Nanobody design against a cyclic nucleotide-binding protein

The target is a cyclic nucleotide-binding protein from Thermotogales.

Target sequence: METLEFEDGYKIIENGKQEPYVYIIKSGKVKVSLGTYEALLSEELPDVFGLEALIDEPYTETCIAVGNVKVIRCEKSEFKDIYVKTEVGKEALKSFMRRTAKALGWI

Starting nanobody, numbered sequentially along the chain: QVQLQESGGGLVQAGGSLRLSCAASGSTEIIHIYGWYRQAPGKQRELVAVILDLLEYYADSVKGRFTISRDNAKNTVYLQMDSLRPEDTAVYYCNALSLKGRIISYWGQGTQVTVSS

Computed backbone of the complex, before any changes:
Amino acid sequence: METLEFEDGYKIIENGKQEPYVYIIKSGKVKVSLGTYEALLSEELPDVFGLEALIDEPYTETCIAVGNVKVIRCEKSEFKDIYVKTEVGKEALKSFMRRTAKALGWI
Amino acid sequence: QVQLQESGGGLVQAGGSLRLSCAASGSTEIIHIYGWYRQAPGKQRELVAVILDLLEYYADSVKGRFTISRDNAKNTVYLQMDSLRPEDTAVYYCNALSLKGRIISYWGQGTQVTVSS
């Protein structure tokens, strides 16, 4: 896994692209777009994006750096081995499902 | 196309247990996320538990009492509910998501769980 830094406006992942990476936010903010829905993720309890990589599917979200952002980029195998059974993994699923449910009007 | 059928609901005493089942049929190979939601009378629907691959999430109100699990061979998802409380009384809905290219969701019709004091 690698620590990466991005400048404001950088598209970290894009809807429809298929890559083997899951991202953990270490500092800064990331704007997530899912259809017309937008949310702002941050380093508060680590927000994660790109979970679709764990199941070999294209990203359903577009994620753009807002200001300077530092992330950990994990290959899917590293995320499964290291983070899946941790609070990072559990909070990642919670965060993804909350924004998905809001975007789709379930909650 | 995916169809979901819940079963296992019913009346149970506080402190008791129930196991809900959600049998999925149709094109189930496209389903990546299964979840359980519940809606009590006069309240908004809330997420109870979700499973994606090896990841599991539980609402704080059910942590340590409920367990979600999946049997891929039977295309069935379970919610084991232990130490039930009257506030767990609700209609429980099974939900399934496909993430293939775009998000598509499927819902069951719901099963009633009633916990008596």
């Amino acid at each position: 896994m690698e620590t990466l830094e991005f400048e404001d406006g950088y598209k970290i992942i894009e809807n429809g692209k298929q890559e083997p990476y899951v991202y953990i936010i270490k500092s800064g903010k990331v704007k997530v777009s899912l259809g017309t829905y937008e949310a702002l993720l941050s380093e508060e309890l680590p927000d994660v994006f790109g979970l679709e990589a764990l199941i070999d599917e294209p990203y359903t979200e577009t994620c753009i750096a807002v200001g300077n952002v530092k992330v950990i980029r994990c290959e899917k195998s590293e995320f499964k081995d290291i983070y899946v059974k941790t609070e990072v993994g559990k909070e990642a699923l919670k965060s993804f499902m909350r924004r998905t449910a809001k975007a789709l009007g379930w909650i | 196309q995916v169809q979901l059928q819940e079963s296992g609901g019913g009346l149970v005493q506080a402190g008791g247990s129930l196991r809900l089942s959600c049998a999925a049929s149709g094109s189930t190979e496209i389903i990546h996320i299964y979840g359980w939601y519940r809606q009590a009378p006069g309240k908004q629907r809330e997420l109870v538990a979700v499973i994606l691959d090896l990841l599991e999430y539980y609402a704080d109100s059910v942590k340590g009492r409920f367990t979600i699990s999946r049997d891929n061979a039977k295309n069935t998802v379970y919610l084991q509910m232990d130490s039930l409380r009257p506030e767990d009384t609700a209609v429980y809905y099974c939900n399934a998501l496909s993430l293939k290219g775009r998000i598509i969701s499927y819902w069951g019709q719901g099963t009633q769980v009633t916990v008596s004091s």

All structures and binding outcomes described here are computed predictions, and none comes from an experiment.

Step 1. The starting nanobody receives two substitutions, L to D at position 54 in CDR2 and S to P at position 105 in CDR3. Together they are expected to enhance affinity, and this design becomes the reference, the one on which further changes are built and judged. Binder L54 rests against target V84, which the aspartate only grazes, while proline keeps the serine's contact with target W106. A proline ring sits well against tryptophan and may also stiffen the loop, but the gain cannot be assigned to either substitution alone.

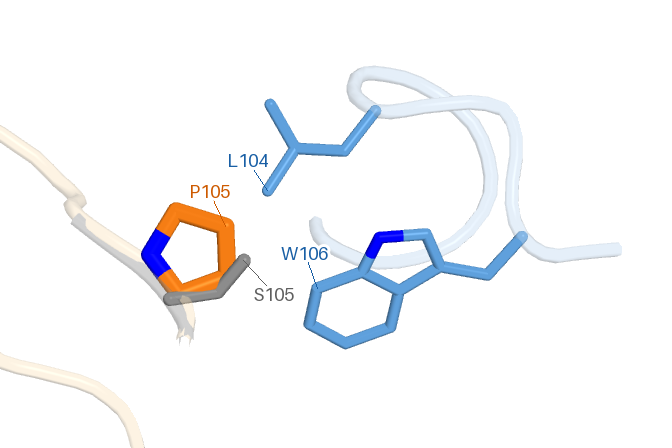
S to P at position 105 beside target L104 and W106, with the old side chain in gray, the new one in orange and target residues in blue. Each close-up shows one of several predicted models, with close polar atoms joined by dashes; some don't hold up in repeat predictions, and the text doesn't count them.

Step 2. K to R at position 100, in CDR3, is expected to leave affinity about the same. The lysine lies against target E57 and forms a salt bridge with it, whereas the arginine hardly meets that residue. Keeping a positive charge nearby may be enough, or the bridge may contribute little. The reference keeps its lysine.

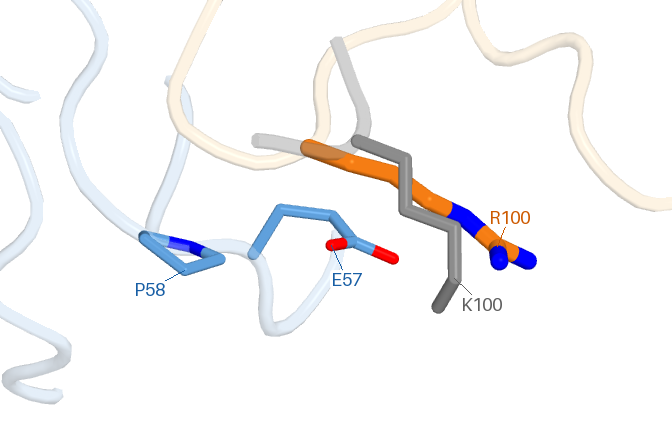
K to R at position 100, with target E57 and P58.

Step 3. L to S at position 99, also in CDR3, is expected to reduce affinity and is not kept. Leucine nestles against target I55 and F96, while serine contacts target E57 instead. Binder H32 also loses its hold on E57, including a hydrogen bond, and binder I33 leaves F96. Binder I33 and L52 reach I55, and the backbone of binder G101 hydrogen-bonds to target N15, but these gains apparently cannot replace a leucine covering a hydrophobic patch.

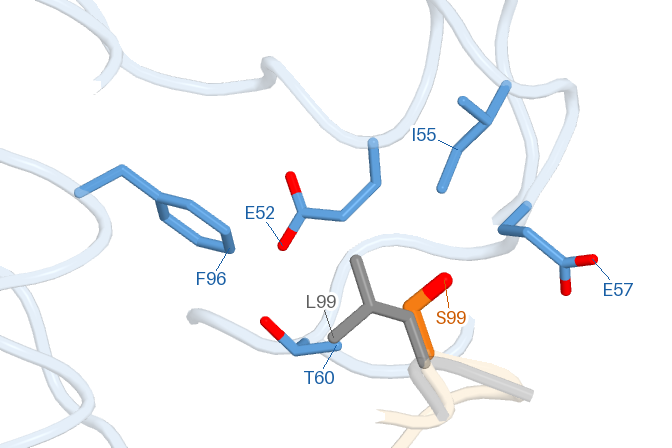
L to S at position 99, with target I55, E57 and F96 among the surrounding residues.

Step 4. H to N at position 32 in CDR1 comes with P to D at position 105. The pair is expected to reduce affinity sharply, and the reference stands. In the reference, binder H32 contacts target I55 and hydrogen-bonds to E57, and binder P105 lies on target W106. The variant cannot be placed reliably on the target, so its contacts are unknown. A carboxylate beside the tryptophan ring could be costly, though this step does not separate the two changes.

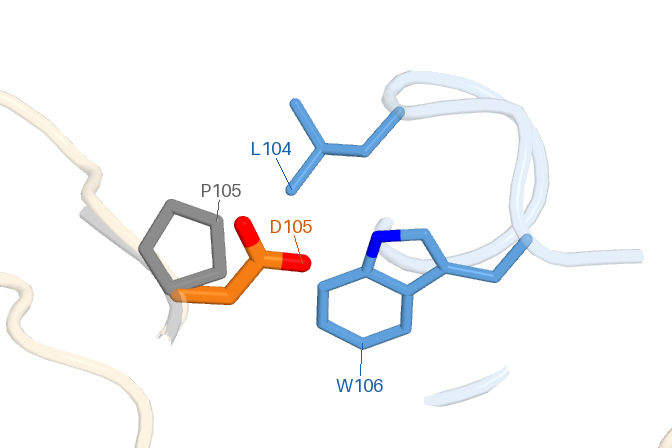
P to D at position 105 near target L104 and W106, with the variant superimposed on the earlier design's pose.

Step 5. With L to P at position 55, in CDR2, a large reduction in affinity is expected. The leucine spans target L54, V84 and G89, and proline reaches only V84. The salt bridge from binder D53 to target K80 goes too, as does the contact between binder Y57 and target L93. Proline probably both removes hydrophobic bulk and bends the loop, displacing neighbours on either side. Leucine stays.

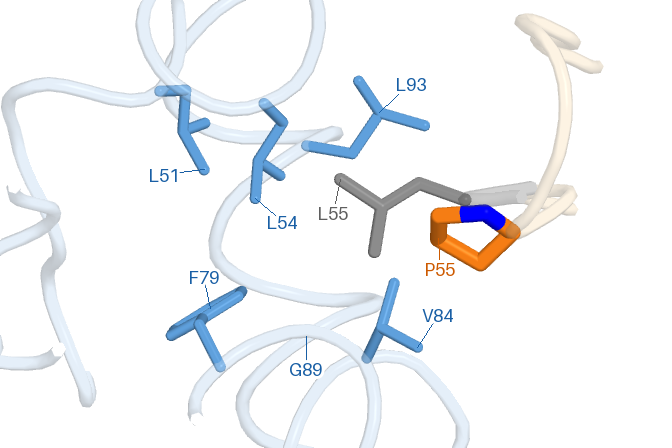
L to P at position 55, surrounded by target residues including L54, V84, G89 and L93.

Step 6. I to R at position 103, in CDR3, is expected to enhance affinity, and the variant becomes the reference. Isoleucine contacts target L34, T60 and T100. Arginine lies along target L34, F96 and T100, hydrogen-bonds to T60 and T100, and forms salt bridges with E52 and E61. Binder L97 also gains a contact with T100. The site seems to suit a long aliphatic stem ending in a positive, hydrogen-bonding group, enough to outweigh the nearby like charge of target R99.

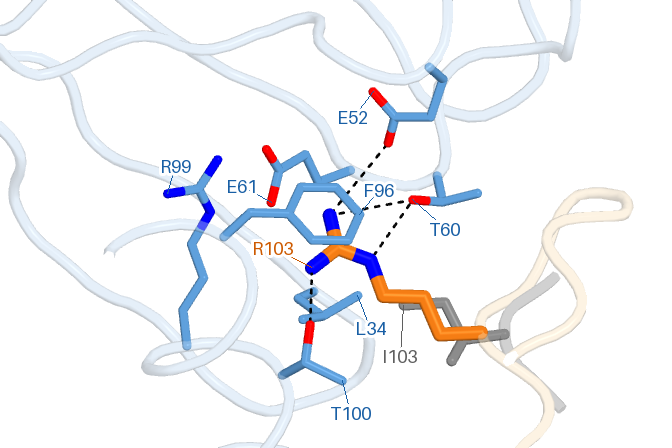
I to R at position 103, with target L34, E52, T60, E61, F96, R99 and T100.

Step 7. E to Y at position 56 in CDR2, together with N to W at position 95 in CDR3, is expected to reduce affinity. Either residue at 56 merely brushes target K90 and L93. Tryptophan at 95 keeps the asparagine's contact with target W106 and adds M97, and binder D53 now meets target I55. These added contacts do not explain the loss, although crowding by the large ring is possible. Neither substitution is carried forward.

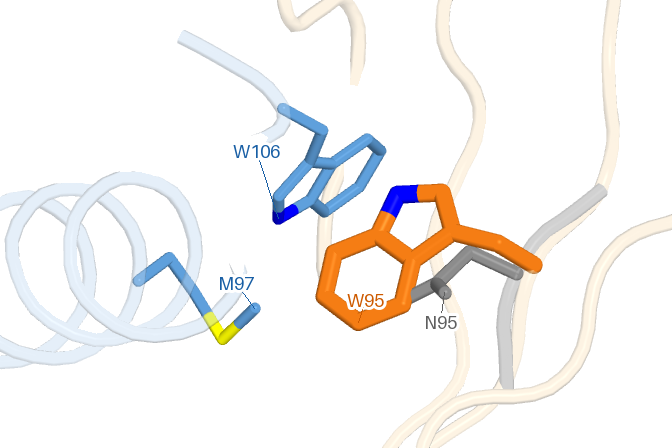
N to W at position 95, beside target M97 and W106.

Step 8. R to T at position 103 is expected to reduce affinity greatly, so arginine is retained. Threonine makes no lasting contact with the target. Gone are the salt bridges to target E52 and E61, the hydrogen bonds to T60 and T100, and the packing against L34, F96 and T100. It is presumably too short to reach the acids and too small and polar to cover the nonpolar surface as isoleucine does.

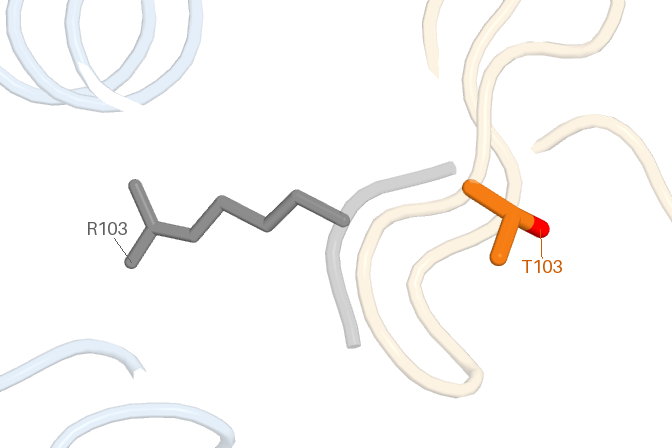
R to T at position 103, with the old binder superimposed on the new pose and no target residue near enough to draw.

Step 9. For R to G at position 102, in CDR3, no appreciable change in affinity is expected. Both residues only skim target T60. Unlike its neighbour at 103, this arginine has no acidic partner, which suggests that positive charge in the loop counts only when suitably placed. The reference is unchanged.

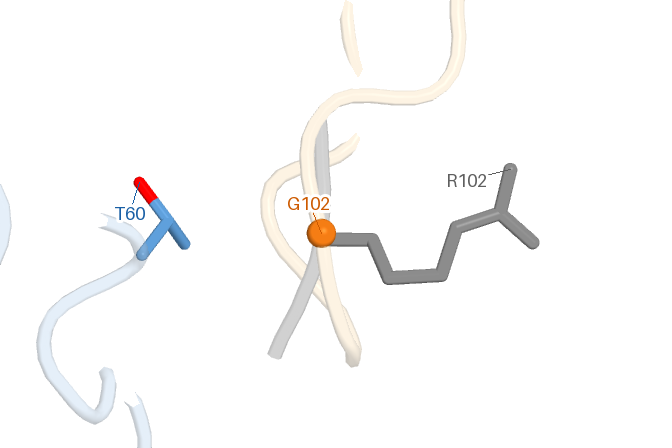
R to G at position 102, near target T60.

Step 10. P to L at position 105 is expected to reduce affinity, and proline stays. Both side chains touch target L104 and W106, so the differences lie around them. Binder Y37 and N95 lose W106 while binder R45 gains it. Farther away, binder L55 trades target L54 for L93, and binder L52 reaches target I55. The compact proline may let the tryptophan settle against several binder residues in a way that leucine disturbs.

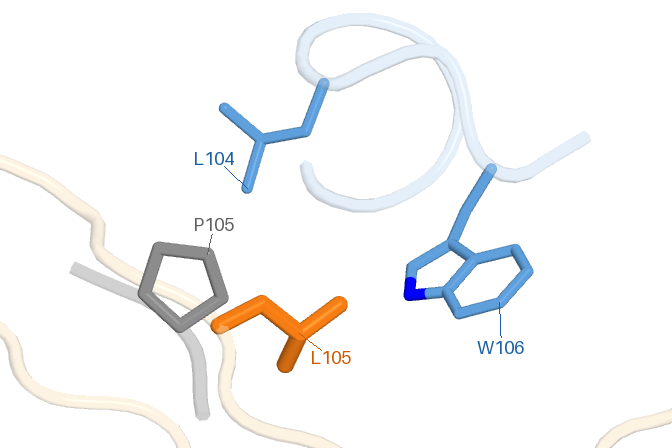
P to L at position 105, with target L104 and W106.

Step 11. G to L at position 101, in CDR3, is expected to have little effect on affinity and is not adopted. Glycine makes only glancing contact with target N15 and T60, whereas leucine rests on target P58. A salt bridge also appears between binder K63 and target E87. There seems to be room for a leucine here, but the extra contacts bring no predicted benefit.

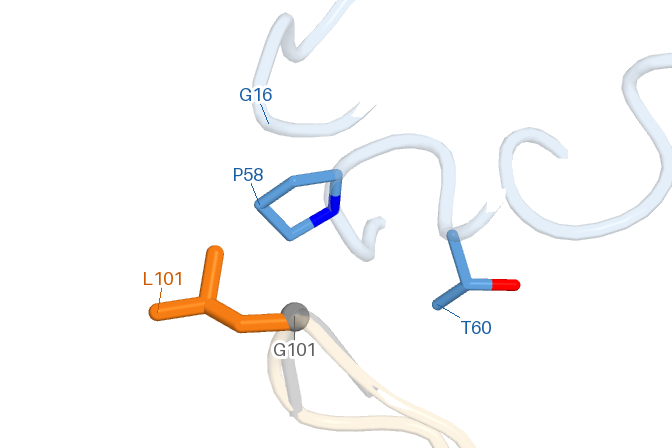
G to L at position 101, with target G16, P58 and T60.

Step 12. R to I at position 103 and P to S at position 105 restore two starting residues, and together are expected to reduce affinity. Isoleucine touches target L34 and T60 without any of the arginine's polar bonds, and serine keeps target W106 but not L104. Binder Y37 gains target I107, but binder D53, L55 and L97 part from target K80, L54 and T100, respectively. Losing arginine probably explains at least part of the decline, as step 6 suggests. The reference stands.

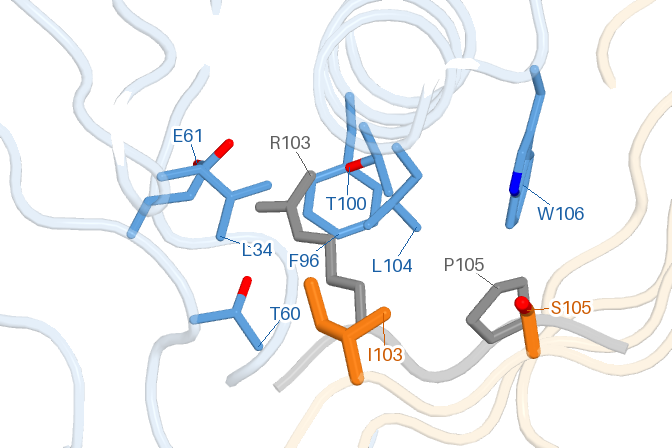
R to I at position 103 and P to S at position 105, with target residues including L34, T60, E61, L104 and W106.

Step 13. G to T at position 101 is expected to reduce affinity by a wide margin. The glycine's faint contacts with target N15 and T60 give way to no stable contact, a change too small to explain the result. Since leucine is tolerated, size alone is an unlikely cause, and threonine's branching next to the backbone may instead disfavor the shape of the loop. Glycine is kept.

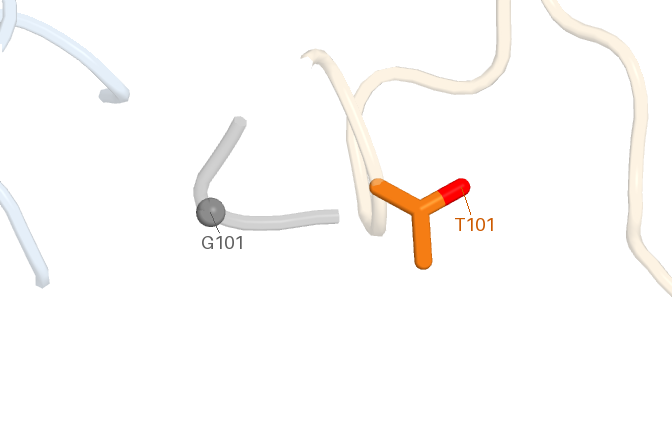
G to T at position 101, with the old binder overlaid on the new pose and no target residue within drawing range.

Step 14. After L to V at position 97, in CDR3, affinity is expected to hold roughly steady. Leucine sits against target M97 and T100, while the shorter valine only grazes M97 and W106. Binder D53 picks up target I55 and binder L55 picks up target L93, which may offset the looser fit. The reference keeps leucine.

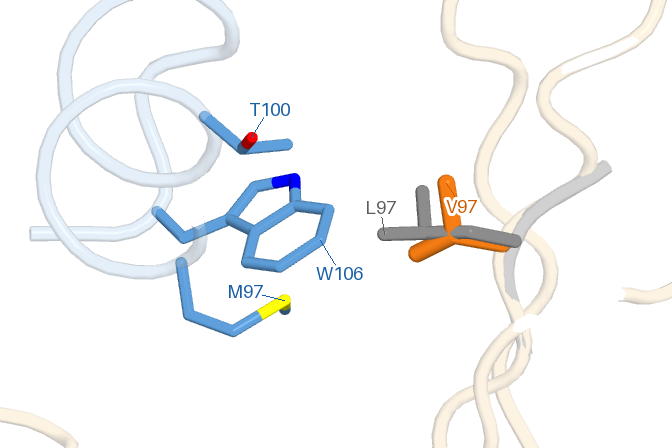
L to V at position 97, with target M97, T100 and W106.

Step 15. Y to L at position 57 in CDR2 is combined with L to K at position 97. This is expected to reduce affinity severely, and both are discarded. In the reference, binder Y57 lies along target L93 and K94, and binder L97 against target M97 and T100. No dependable arrangement emerges for the variant. Burying a lysine charge against this largely nonpolar stretch of helix is a plausible cause, though it is not tested alone.

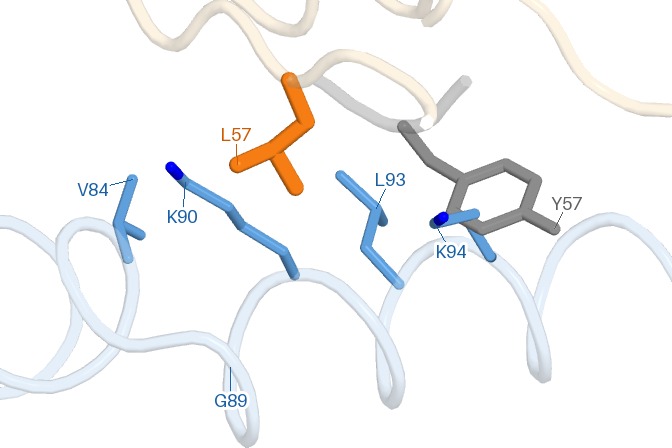
Y to L at position 57, with target V84, G89, K90, L93 and K94.

Step 16. H to Y at position 32, paired with Y to L at position 57, is expected to reduce affinity and is not kept. Tyrosine at 32 preserves the contacts with target I55 and E57, hydrogen bond included, and leucine at 57 still meets target L93 and K94. The contacts therefore offer no explanation. Because leucine at 57 is compatible with a defined complex here, suspicion for the larger loss in step 15 leans toward the lysine.

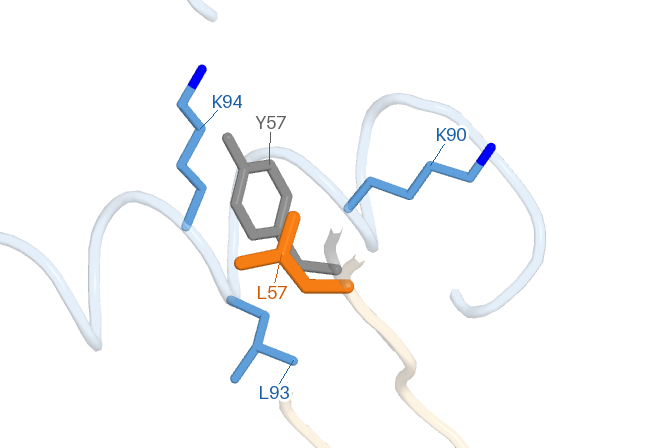
Y to L at position 57, beside target K90, L93 and K94.

Step 17. L to M at position 97 and K to H at position 100 are expected to leave affinity much as it is. Methionine takes over the leucine's contacts with target M97 and T100, as one flexible hydrophobic residue often can for another. Histidine replaces the salt bridge to target E57 with a hydrogen bond, again suggesting that this bridge is dispensable. The reference does not change.

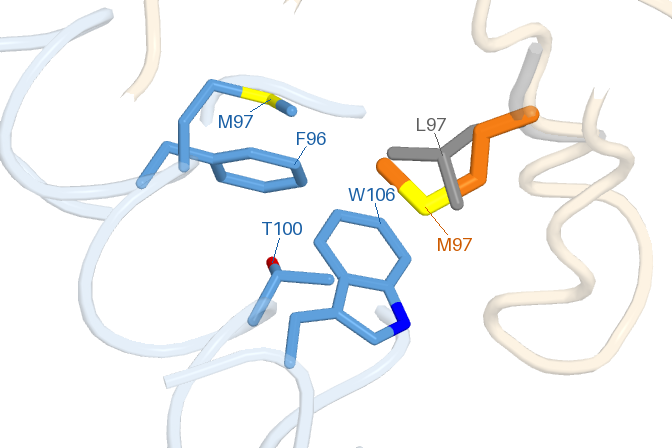
L to M at position 97, with target F96, M97, T100 and W106.

Step 18. H to N at position 32 with R to I at position 103 is expected to reduce affinity, and neither is retained. Asparagine preserves the histidine's contacts with target I55 and E57. Isoleucine meets target L34, T60 and T100 but forms no salt bridges or hydrogen bonds. Binder L99 shifts from target I55 to E57 and T60, while binder L97 and P105 lose target T100 and L104, respectively. The missing arginine is the likelier cause, and the asparagine's intact contacts hint that aspartate at 105 is the greater problem in step 4.

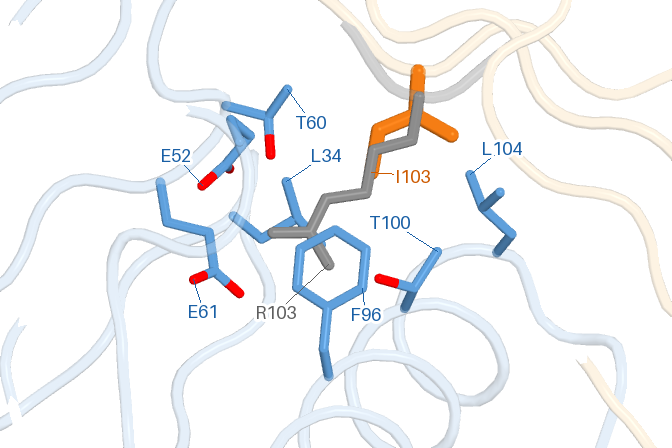
R to I at position 103, with target residues including L34, E52, T60, E61 and T100.

Step 19. D to L at position 53 in CDR2 and R to H at position 103 are together expected to reduce affinity, so the reference stands. Leucine exchanges the salt bridge to target K80 for contacts with target L54 and I55. Histidine touches target L34, T100 and L104 and hydrogen-bonds to T60, but bridges neither E52 nor E61. Binder L55 moves from target L54 to L93, binder Y37 gains target I107, and binder L97 and P105 again lose T100 and L104. The new packing seems not to repay the lost charge pairs, though each substitution's share is unknown.

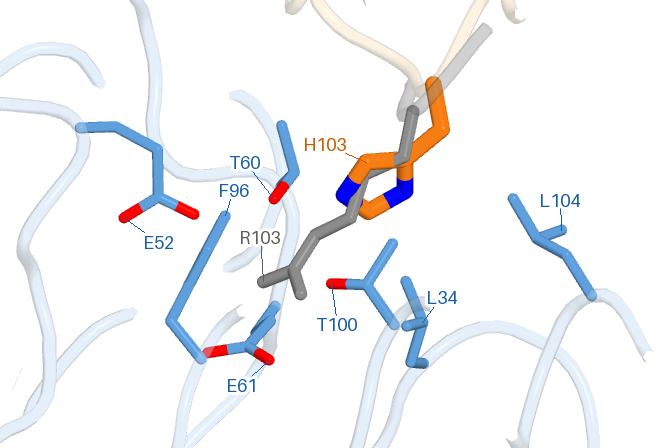
R to H at position 103, with target residues including L34, E52, T60, E61, T100 and L104.

The best design overall is the one from step 6, carrying L to D at position 54, I to R at position 103 and S to P at position 105. Its interface is modelled with confidence, and the three substitutions are expected to enhance affinity greatly over the start.

Final sequence: QVQLQESGGGLVQAGGSLRLSCAASGSTEIIHIYGWYRQAPGKQRELVAVILDDLEYYADSVKGRFTISRDNAKNTVYLQMDSLRPEDTAVYYCNALSLKGRRIPYWGQGTQVTVSS

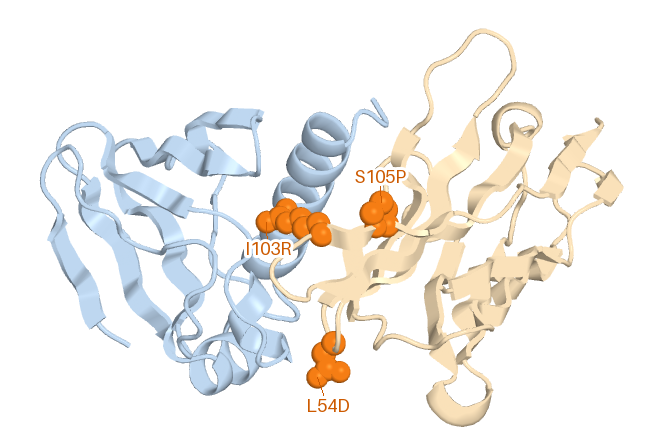
The whole final complex, with the target in pale blue, the binder in pale orange and the side chains that differ from the start as orange spheres.

The predictions favor a binder that covers the target's hydrophobic helical surface and pairs with the charges beside it. The clearest preference is for arginine at position 103, long enough to lie across target L34, F96 and T100 and still reach E52 and E61. Leucine is favored at 55, against target L51, L54, V84 and G89, and at 99, against target I55 and F96. Proline is the preferred residue at 105, where it joins binder Y37, N95 and W107 around target W106. Position 97 accepts leucine, valine or methionine.

The favored design also keeps binder H32 hydrogen-bonded to target E57, binder D53 paired with target K80, and binder Y57 on target L93 and K94, although none of these is varied alone. Binder I33, L47, V50 and L52 complete the nonpolar cover over target L93, F96 and M97 and remain untested. Positions 100 and 102 appear tolerant of the changes tried.

The predictions argue against proline at 55, serine at 99, threonine at 101, shorter residues at 103 and leucine at 105. With less certainty, because the evidence comes from paired substitutions, they also disfavor lysine at 97, aspartate at 105 and tryptophan at 95.